The starting design is a nanobody that lies against a mostly helical face of a STAS/SEC14 domain-containing protein from Maribacter sp. All structures and binding effects described here are computed, not measured.

Target sequence: MSIAIKHKVFKDFLRVEFKGKRTPGEELEEGIAAWKQVADMARNTNLNRIMVVSRVKGRLPAESAFNITQSLDIIGWQVDFIIAGVVPDKIAFTNLSIFETIMQNLGYEGKIFEQEGDAKKWLLSI

Starting nanobody: QVQLQESGGGLVQAGGSLRLSCAASGSIDEIVIAGWYRQAPGKQREFVAISYGGITDYAGSVKGRFTISRDNAKNTVYLQMNSLEPEDTAVYYCNVLANRRFYWGQGTQVTVSA

Predicted structure:
Amino acid sequence: MSIAIKHKVFKDFLRVEFKGKRTPGEELEEGIAAWKQVADMARNTNLNRIMVVSRVKGRLPAESAFNITQSLDIIGWQVDFIIAGVVPDKIAFTNLSIFETIMQNLGYEGKIFEQEGDAKKWLLSI
Amino acid sequence: QVQLQESGGGLVQAGGSLRLSCAASGSIDEIVIAGWYRQAPGKQREFVAISYGGITDYAGSVKGRFTISRDNAKNTVYLQMNSLEPEDTAVYYCNVLANRRFYWGQGTQVTVSA
């Protein structure tokens, strides 16, 4: 797996950080695997508020995002999960904003941010 | 129930053009995301084009030759295919996000003769 995942459990939320570089041609499989780990961590810690900080290098093709979100049952993403995505890199932020659009249109609570402080404030206020 | 119906496929000579249509029937809200995929015999399904939020993107092999568009009033998605090559021969499928779920069409055959 070319994406490293670290986590920290806080009282009210789970913080997950992605680092590394996407493998061209494997973005779908890597994405499904990474998000399945996040869902597993949220269940194992009994937390439904999740912050994901993405420092992953490499563009995620829009079709991979579209296909990853068609695999939410395999990922195990629960309807009560609330996710704040933090994408500090501006180009990556624009690239990953399709996830926010898809998830909100599927009825999930989620939003992406450039700044971790803004994401935390939103995540804990909702 | 929503169903997607592709049309406009067929046999065309290399260098020719086709326009595929994908019409959504039934009770459908706004199409949020639309895409086209294709599958040639013995190959895995591959991405062709996607449209979302006023943005379009294409597979490198079709960029500049294919154009995705849609008519939201008719709940219809289009793929204009110009300068067709024998390598474009495949079954073409549309895929949409609407009604808070994903739908796939049944596919339409495109055959490009040399």

Residues are numbered sequentially along each chain, not by an antibody scheme. The nanobody's Ile33 in CDR1, Ile50 and Tyr52 in CDR2, and Leu97 and Phe102 in CDR3 cover a hydrophobic patch formed by the target's Ala62, Phe66, Ile98, Ile102 and Leu106. Around it, the binder's Tyr37 hydrogen-bonds to target Asn67, its Asn95 and Trp104 to target Gln70, and its Asp57 forms a salt bridge with target Arg59. Each variant is made from, and compared with, the best design so far, called the reference.

## Variant 1: F102G

F102G is predicted to weaken binding severely. In the reference, this CDR3 ring rests on the target's Phe66, Thr69, Gln70 and Leu106. Glycine has no side chain to cover that surface, and the nanobody can no longer be placed reliably.

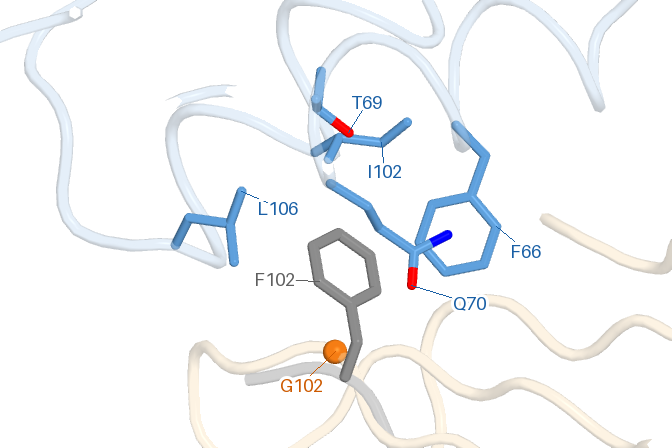
F102G near target Phe66, Thr69, Gln70 and Leu106, with the old side chain in gray, the new residue in orange and the target in blue. The close-ups each come from a single predicted structure, whose polar contacts are dashed; only those that persist from model to model count as bonds in the text.

## Variant 2: N99G

With N99G, predicted affinity increases. Asn99 in CDR3 has no lasting contact with the target, and glycine only grazes target Asn105, but the binder's Leu97 now reaches target Phe66. Glycine's backbone freedom may help the loop settle. This variant becomes the reference.

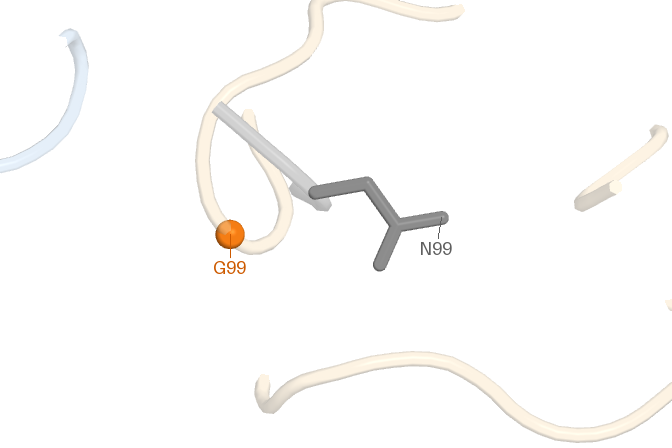
N99G, with no target residue near enough to be drawn.

## Variant 3: Y52E

The modelled interface deteriorates with Y52E. Tyr52 in CDR2 touches the target's Ala62 and Ile98, whereas glutamate keeps only Ile98. A carboxylate is probably a poor replacement for a ring on this nonpolar surface.

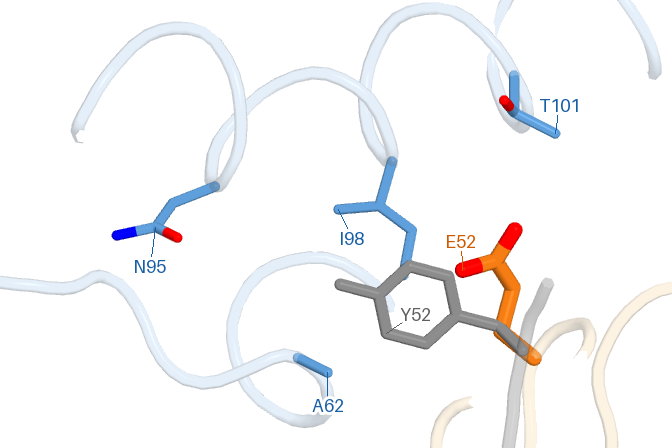
Y52E near target Ala62, Asn95, Ile98 and Thr101.

## Variant 4: Y52M

Y52M is predicted to destabilize the complex. Methionine also keeps target Ile98 and loses Ala62, while the binder's Ile33 slips off Ile98. Since an uncharged chain fares poorly too, the breadth of the ring seems to matter.

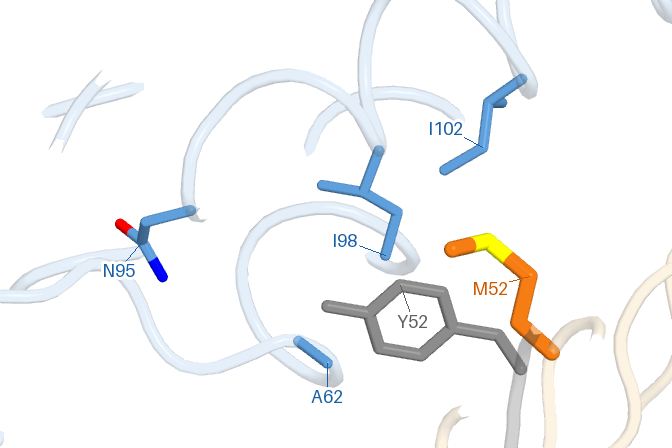
Y52M near target Ala62, Asn95, Ile98 and Ile102.

## Variant 5: F102Y

Predicted affinity decreases with F102Y. Tyrosine retains the packing of phenylalanine and adds a hydrogen bond to target Thr69, so the contacts do not explain the loss. The bond may fail to repay the cost of removing water from the hydroxyl.

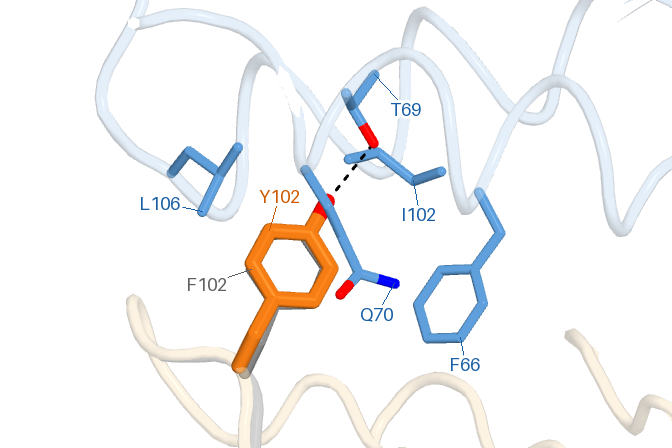
F102Y near target Phe66, Thr69, Gln70 and Leu106.

## Variant 6: F102L

F102L is predicted to destabilize the complex greatly. No dependable binding arrangement emerges. Leucine is hydrophobic but smaller and branched, which suggests that the surface between target Phe66 and Leu106 needs a flat ring.

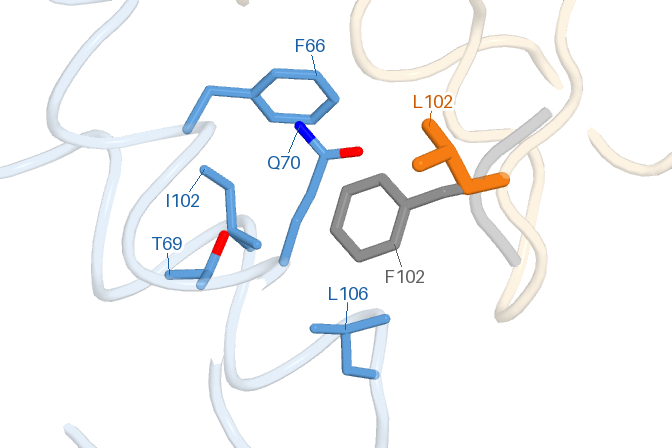
F102L near target Phe66, Thr69, Gln70 and Leu106.

## Variant 7: I33L/F102Y

Together, I33L and F102Y make the modelled interface deteriorate sharply. Leu33 keeps the target's Phe66 and Ile102 but loses Ile98. Tyr102 hydrogen-bonds to target Thr69 and the Phe66 backbone, yet stops packing against Thr69, and the binder's Leu97 leaves Phe66 as its Tyr37 arrives there. F102Y alone costs less, so the altered branching at position 33 probably adds to the penalty.

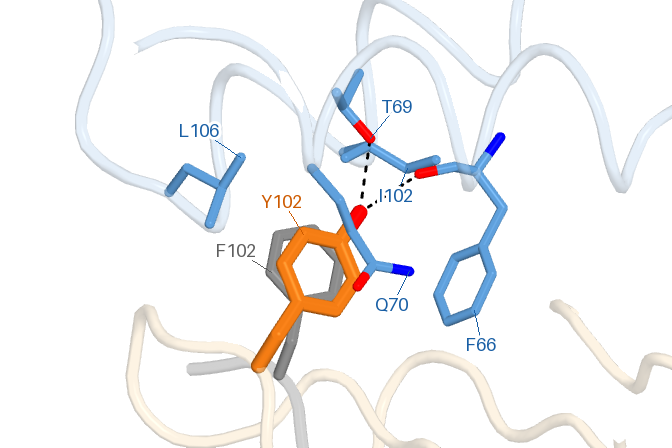
F102Y in the double mutant, near target Phe66, Thr69, Gln70 and Leu106.

## Variant 8: L97V

L97V is predicted to weaken binding substantially. Leu97 in CDR3 extends to the target's Phe66 and Ile102; with valine, the position of the nanobody becomes uncertain. The shorter side chain may not span that distance.

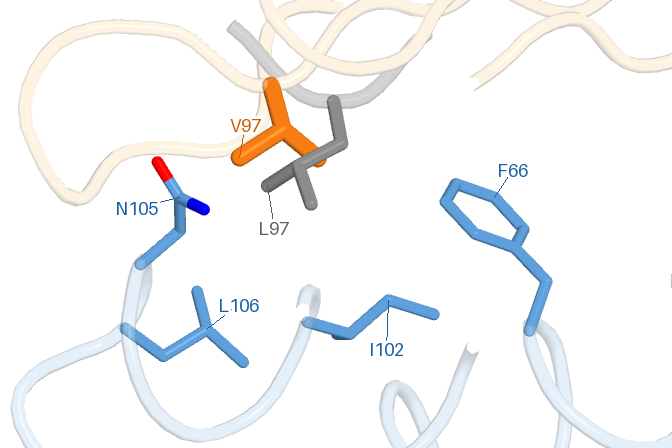
L97V near target Phe66, Ile102, Asn105 and Leu106.

## Variant 9: I55N

I55N is predicted to stabilize the complex. Neither residue at this CDR2 position makes a persistent target contact, so the cause is unclear. Asparagine may suit an exposed loop better than isoleucine does. The mutation joins N99G in the reference.

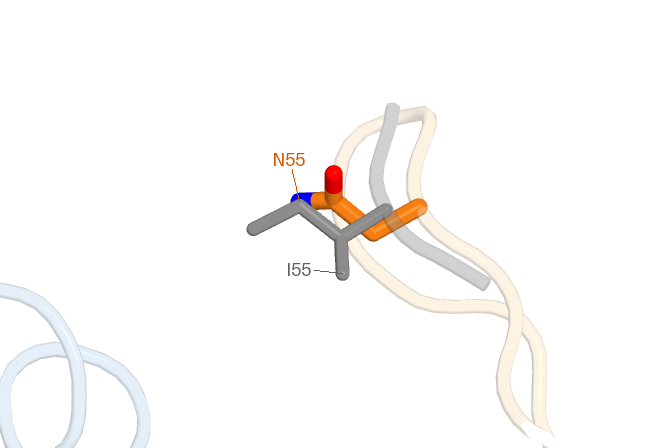
I55N, with no target residue within drawing range.

## Variant 10: F102L

On the updated reference, F102L lowers predicted affinity steeply. Leucine does find a place against the target's Phe66, Gln70 and Leu106, but misses Thr69. The binder's Leu97 gains a contact with Leu106, apparently too little to make up for the ring.

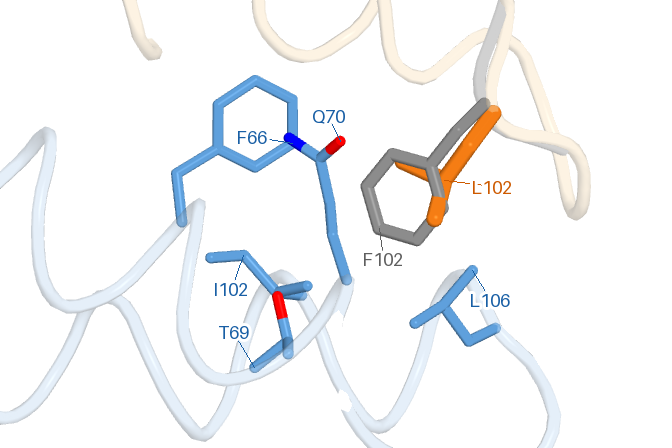
F102L on the updated reference, near target Phe66, Thr69, Gln70 and Leu106.

## Variant 11: N95K

The modelled interface deteriorates markedly with N95K. Like the CDR3 asparagine it replaces, lysine touches target Phe66 and hydrogen-bonds to Gln70, and it also bonds to Asn67. However, the binder's Trp104 loses its bond to Gln70, and its Ile50 leaves target Glu63. A long, charged chain probably crowds this polar network.

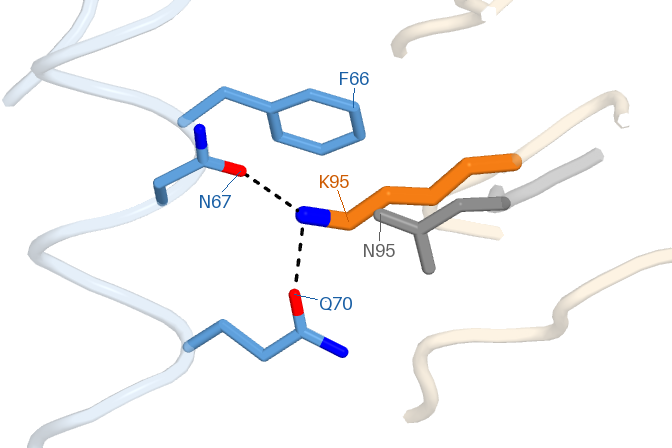
N95K near target Phe66, Asn67 and Gln70.

## Variant 12: Y52F/L97P

The pair Y52F/L97P is predicted to weaken binding considerably. Phe52 holds target Ile98 but not Ala62, and Pro97 keeps target Phe66 while trading Ile102 and Asn105 for Leu106. The binder's Ile50 also loses Ala62 and Glu63. This comparison cannot separate the effects of the two mutations.

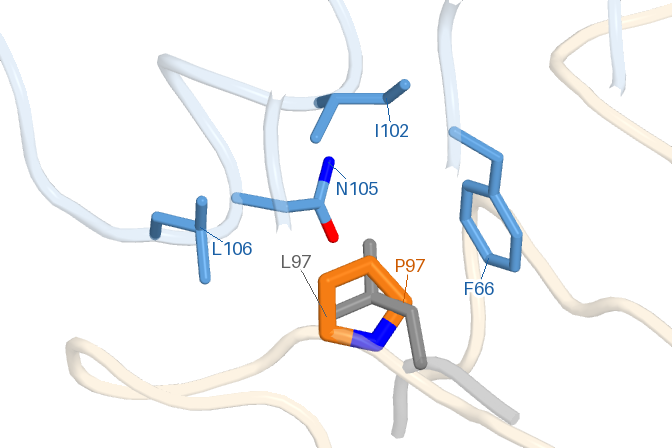
L97P in the double mutant, near target Phe66, Ile102, Asn105 and Leu106.

## Variant 13: L97P

With L97P alone, predicted affinity falls sharply, so proline is enough to account for the previous result. It again touches target Phe66 and Leu106 without reaching Ile102, although its backbone bonds to Asn105. The binder's Ile33 loses target Ile98, and its Ile50 loses Ala62 and Glu63. The rigid residue seems to shift the nanobody in a way that the rest of this interface accommodates poorly.

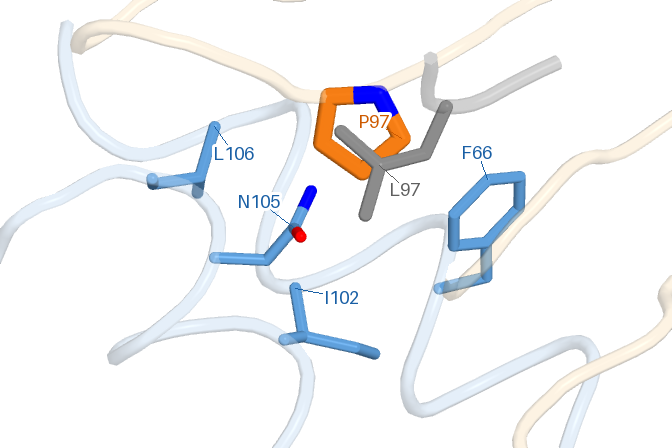
L97P near target Phe66, Ile102, Asn105 and Leu106.

## Variant 14: L97T

L97T is predicted to destabilize the complex severely. Leucine's contacts with the target's Phe66, Ile102 and Asn105 give way to an ill-defined arrangement. Threonine shares valine's short, branched shape and adds a hydroxyl, both plausibly unsuited to this hydrophobic patch.

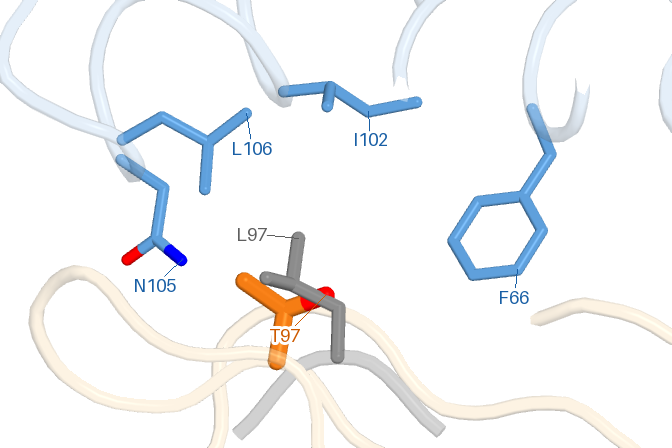
L97T near target Phe66, Ile102, Asn105 and Leu106.

## Variant 15: I50P/L97P

With I50P/L97P, the modelled interface improves. Ile50 spans the target's Ala62, Glu63 and Phe66, whereas Pro50 touches only Ala62. Pro97 now rests on target Ile102, Asn105 and Leu106. The binder's Ile33 gains target Thr101, its Tyr37 bonds to Gln70, and its Asp57 is no longer close to the like-charged Glu63.

Because L97P alone is strongly unfavorable, its effect depends on position 50. The compact Pro50 may let the nanobody reseat so that Pro97 meets Ile102. Both prolines enter the reference.

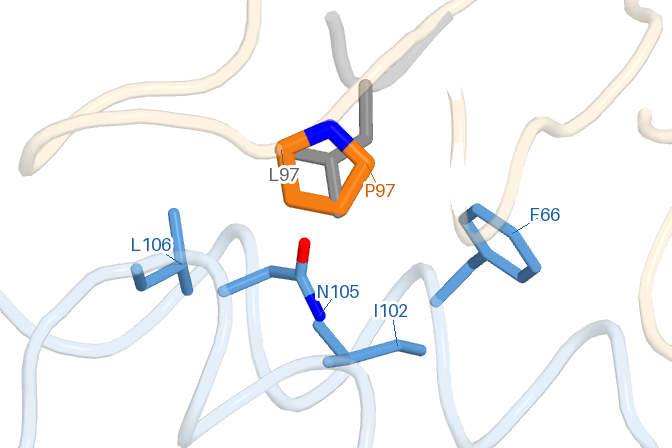
L97P in the I50P/L97P variant, near target Phe66, Ile102, Asn105 and Leu106.

## Variant 16: P97L

The reversion P97L is predicted to weaken binding. Leucine touches the same target residues as proline, but the backbone hydrogen bond between the binder's Gly99 and target Asn105 disappears, as do the links from Ile33 to target Thr101 and from Tyr37 to target Gln70. Trp104 regains its bond to Gln70. Alongside Pro50, proline probably contributes by shaping CDR3.

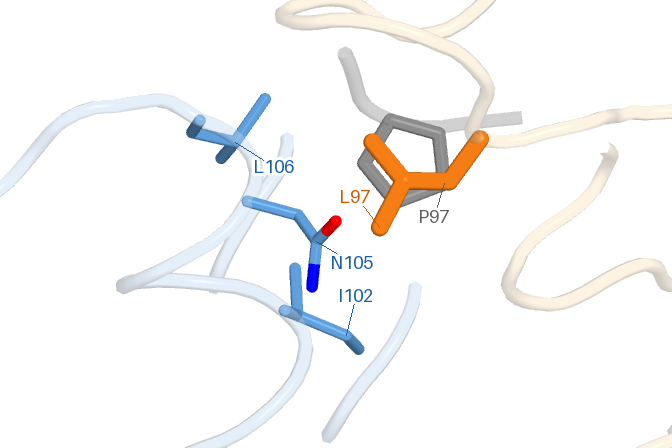
P97L near target Ile102, Asn105 and Leu106.

## Variant 17: I33V

I33V leaves predicted affinity essentially unchanged. Valine preserves the contacts with target Phe66, Ile98, Thr101 and Ile102, suggesting that isoleucine's extra carbon is dispensable here. The reference keeps Ile33.

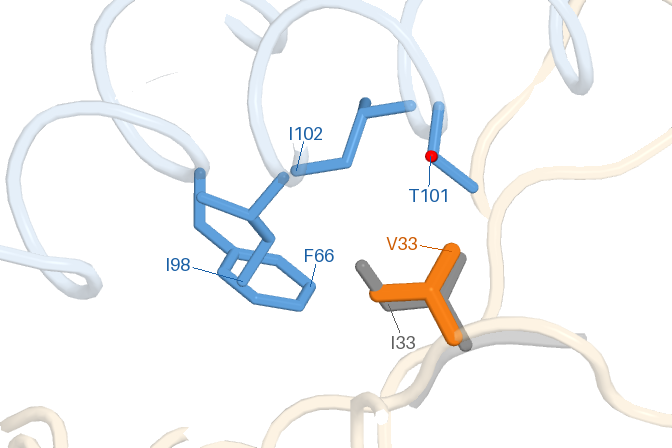
I33V near target Phe66, Ile98, Thr101 and Ile102.

## Variant 18: I33V/Y52F

The modelled interface is about as good with I33V/Y52F as without. Val33 again keeps its partners. In the current reference, Tyr52 both packs against the target's Ser97, Ile98 and Thr101 and hydrogen-bonds to Ser97 and Thr101; phenylalanine retains only the packing. Neither mutation is carried forward.

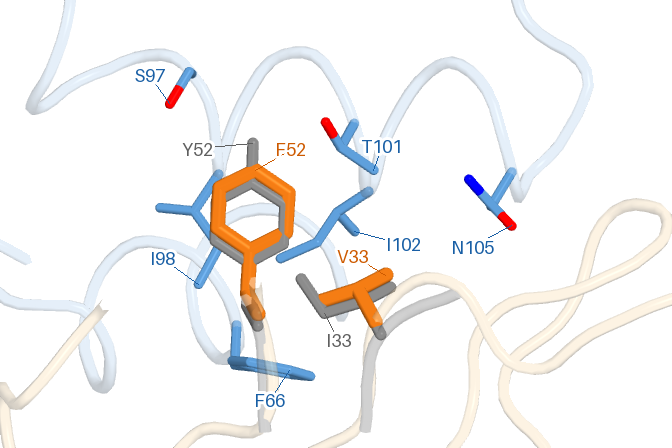
I33V/Y52F near target Phe66, Ser97, Ile98, Thr101, Ile102 and Asn105.

## Variant 19: Y52F

Y52F alone has no appreciable effect on predicted binding. The ring stays against target Ser97, Ile98 and Thr101 while the hydroxyl's bonds vanish. Those bonds may be worth little more than the ones they replace with water. The reference keeps Tyr52.

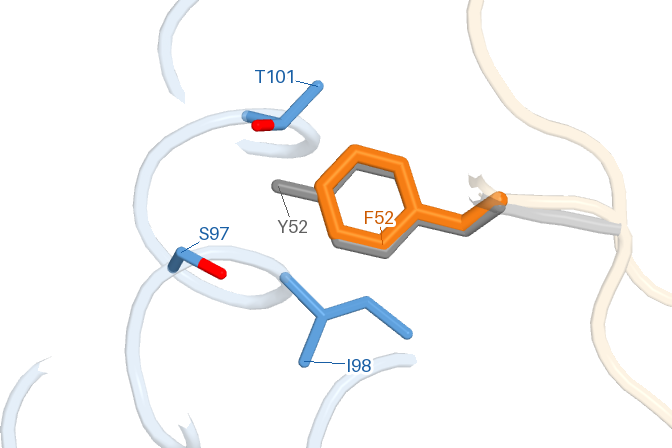
Y52F near target Ser97, Ile98 and Thr101.

## The resulting design

The best design is variant 15, which carries I50P/I55N/L97P/N99G. It is predicted to bind far more strongly than the start, with a confidently modelled interface.

Final nanobody: QVQLQESGGGLVQAGGSLRLSCAASGSIDEIVIAGWYRQAPGKQREFVAPSYGGNTDYAGSVKGRFTISRDNAKNTVYLQMNSLEPEDTAVYYCNVPAGRRFYWGQGTQVTVSA

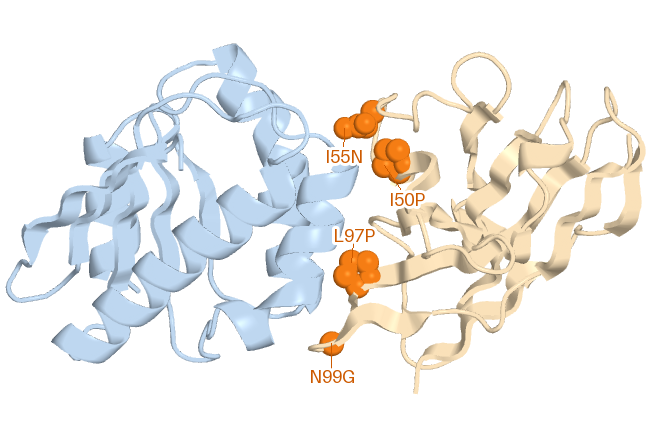
The final complex, with the target in pale blue, the nanobody in pale orange and the mutated side chains as orange spheres.

The predictions favor close hydrophobic coverage of the target's Phe66, Ile98, Ile102 and Leu106. On the binder, position 102 is best served by phenylalanine, position 52 by an aromatic ring with or without a hydroxyl, and position 33 by isoleucine or valine. Position 97 favors leucine beside Ile50, but proline when position 50 is also proline. Glycine at 99 and asparagine at 55 help, probably through the loops themselves. At the rim, the final model pairs the binder's Tyr37 and Asn95 with target Gln70, its Asp57 with target Arg59, and its Gly99 and Arg100 with the target backbone from Asn105 to Gly107.

The predictions disfavor glycine, leucine or tyrosine at 102, glutamate or methionine at 52, lysine at 95, and probably leucine at 33. With Ile50 in place, they also disfavor valine, threonine and proline at 97. Across these variants, an extra hydrogen bond appears to count for less than a side chain whose shape fits the patch.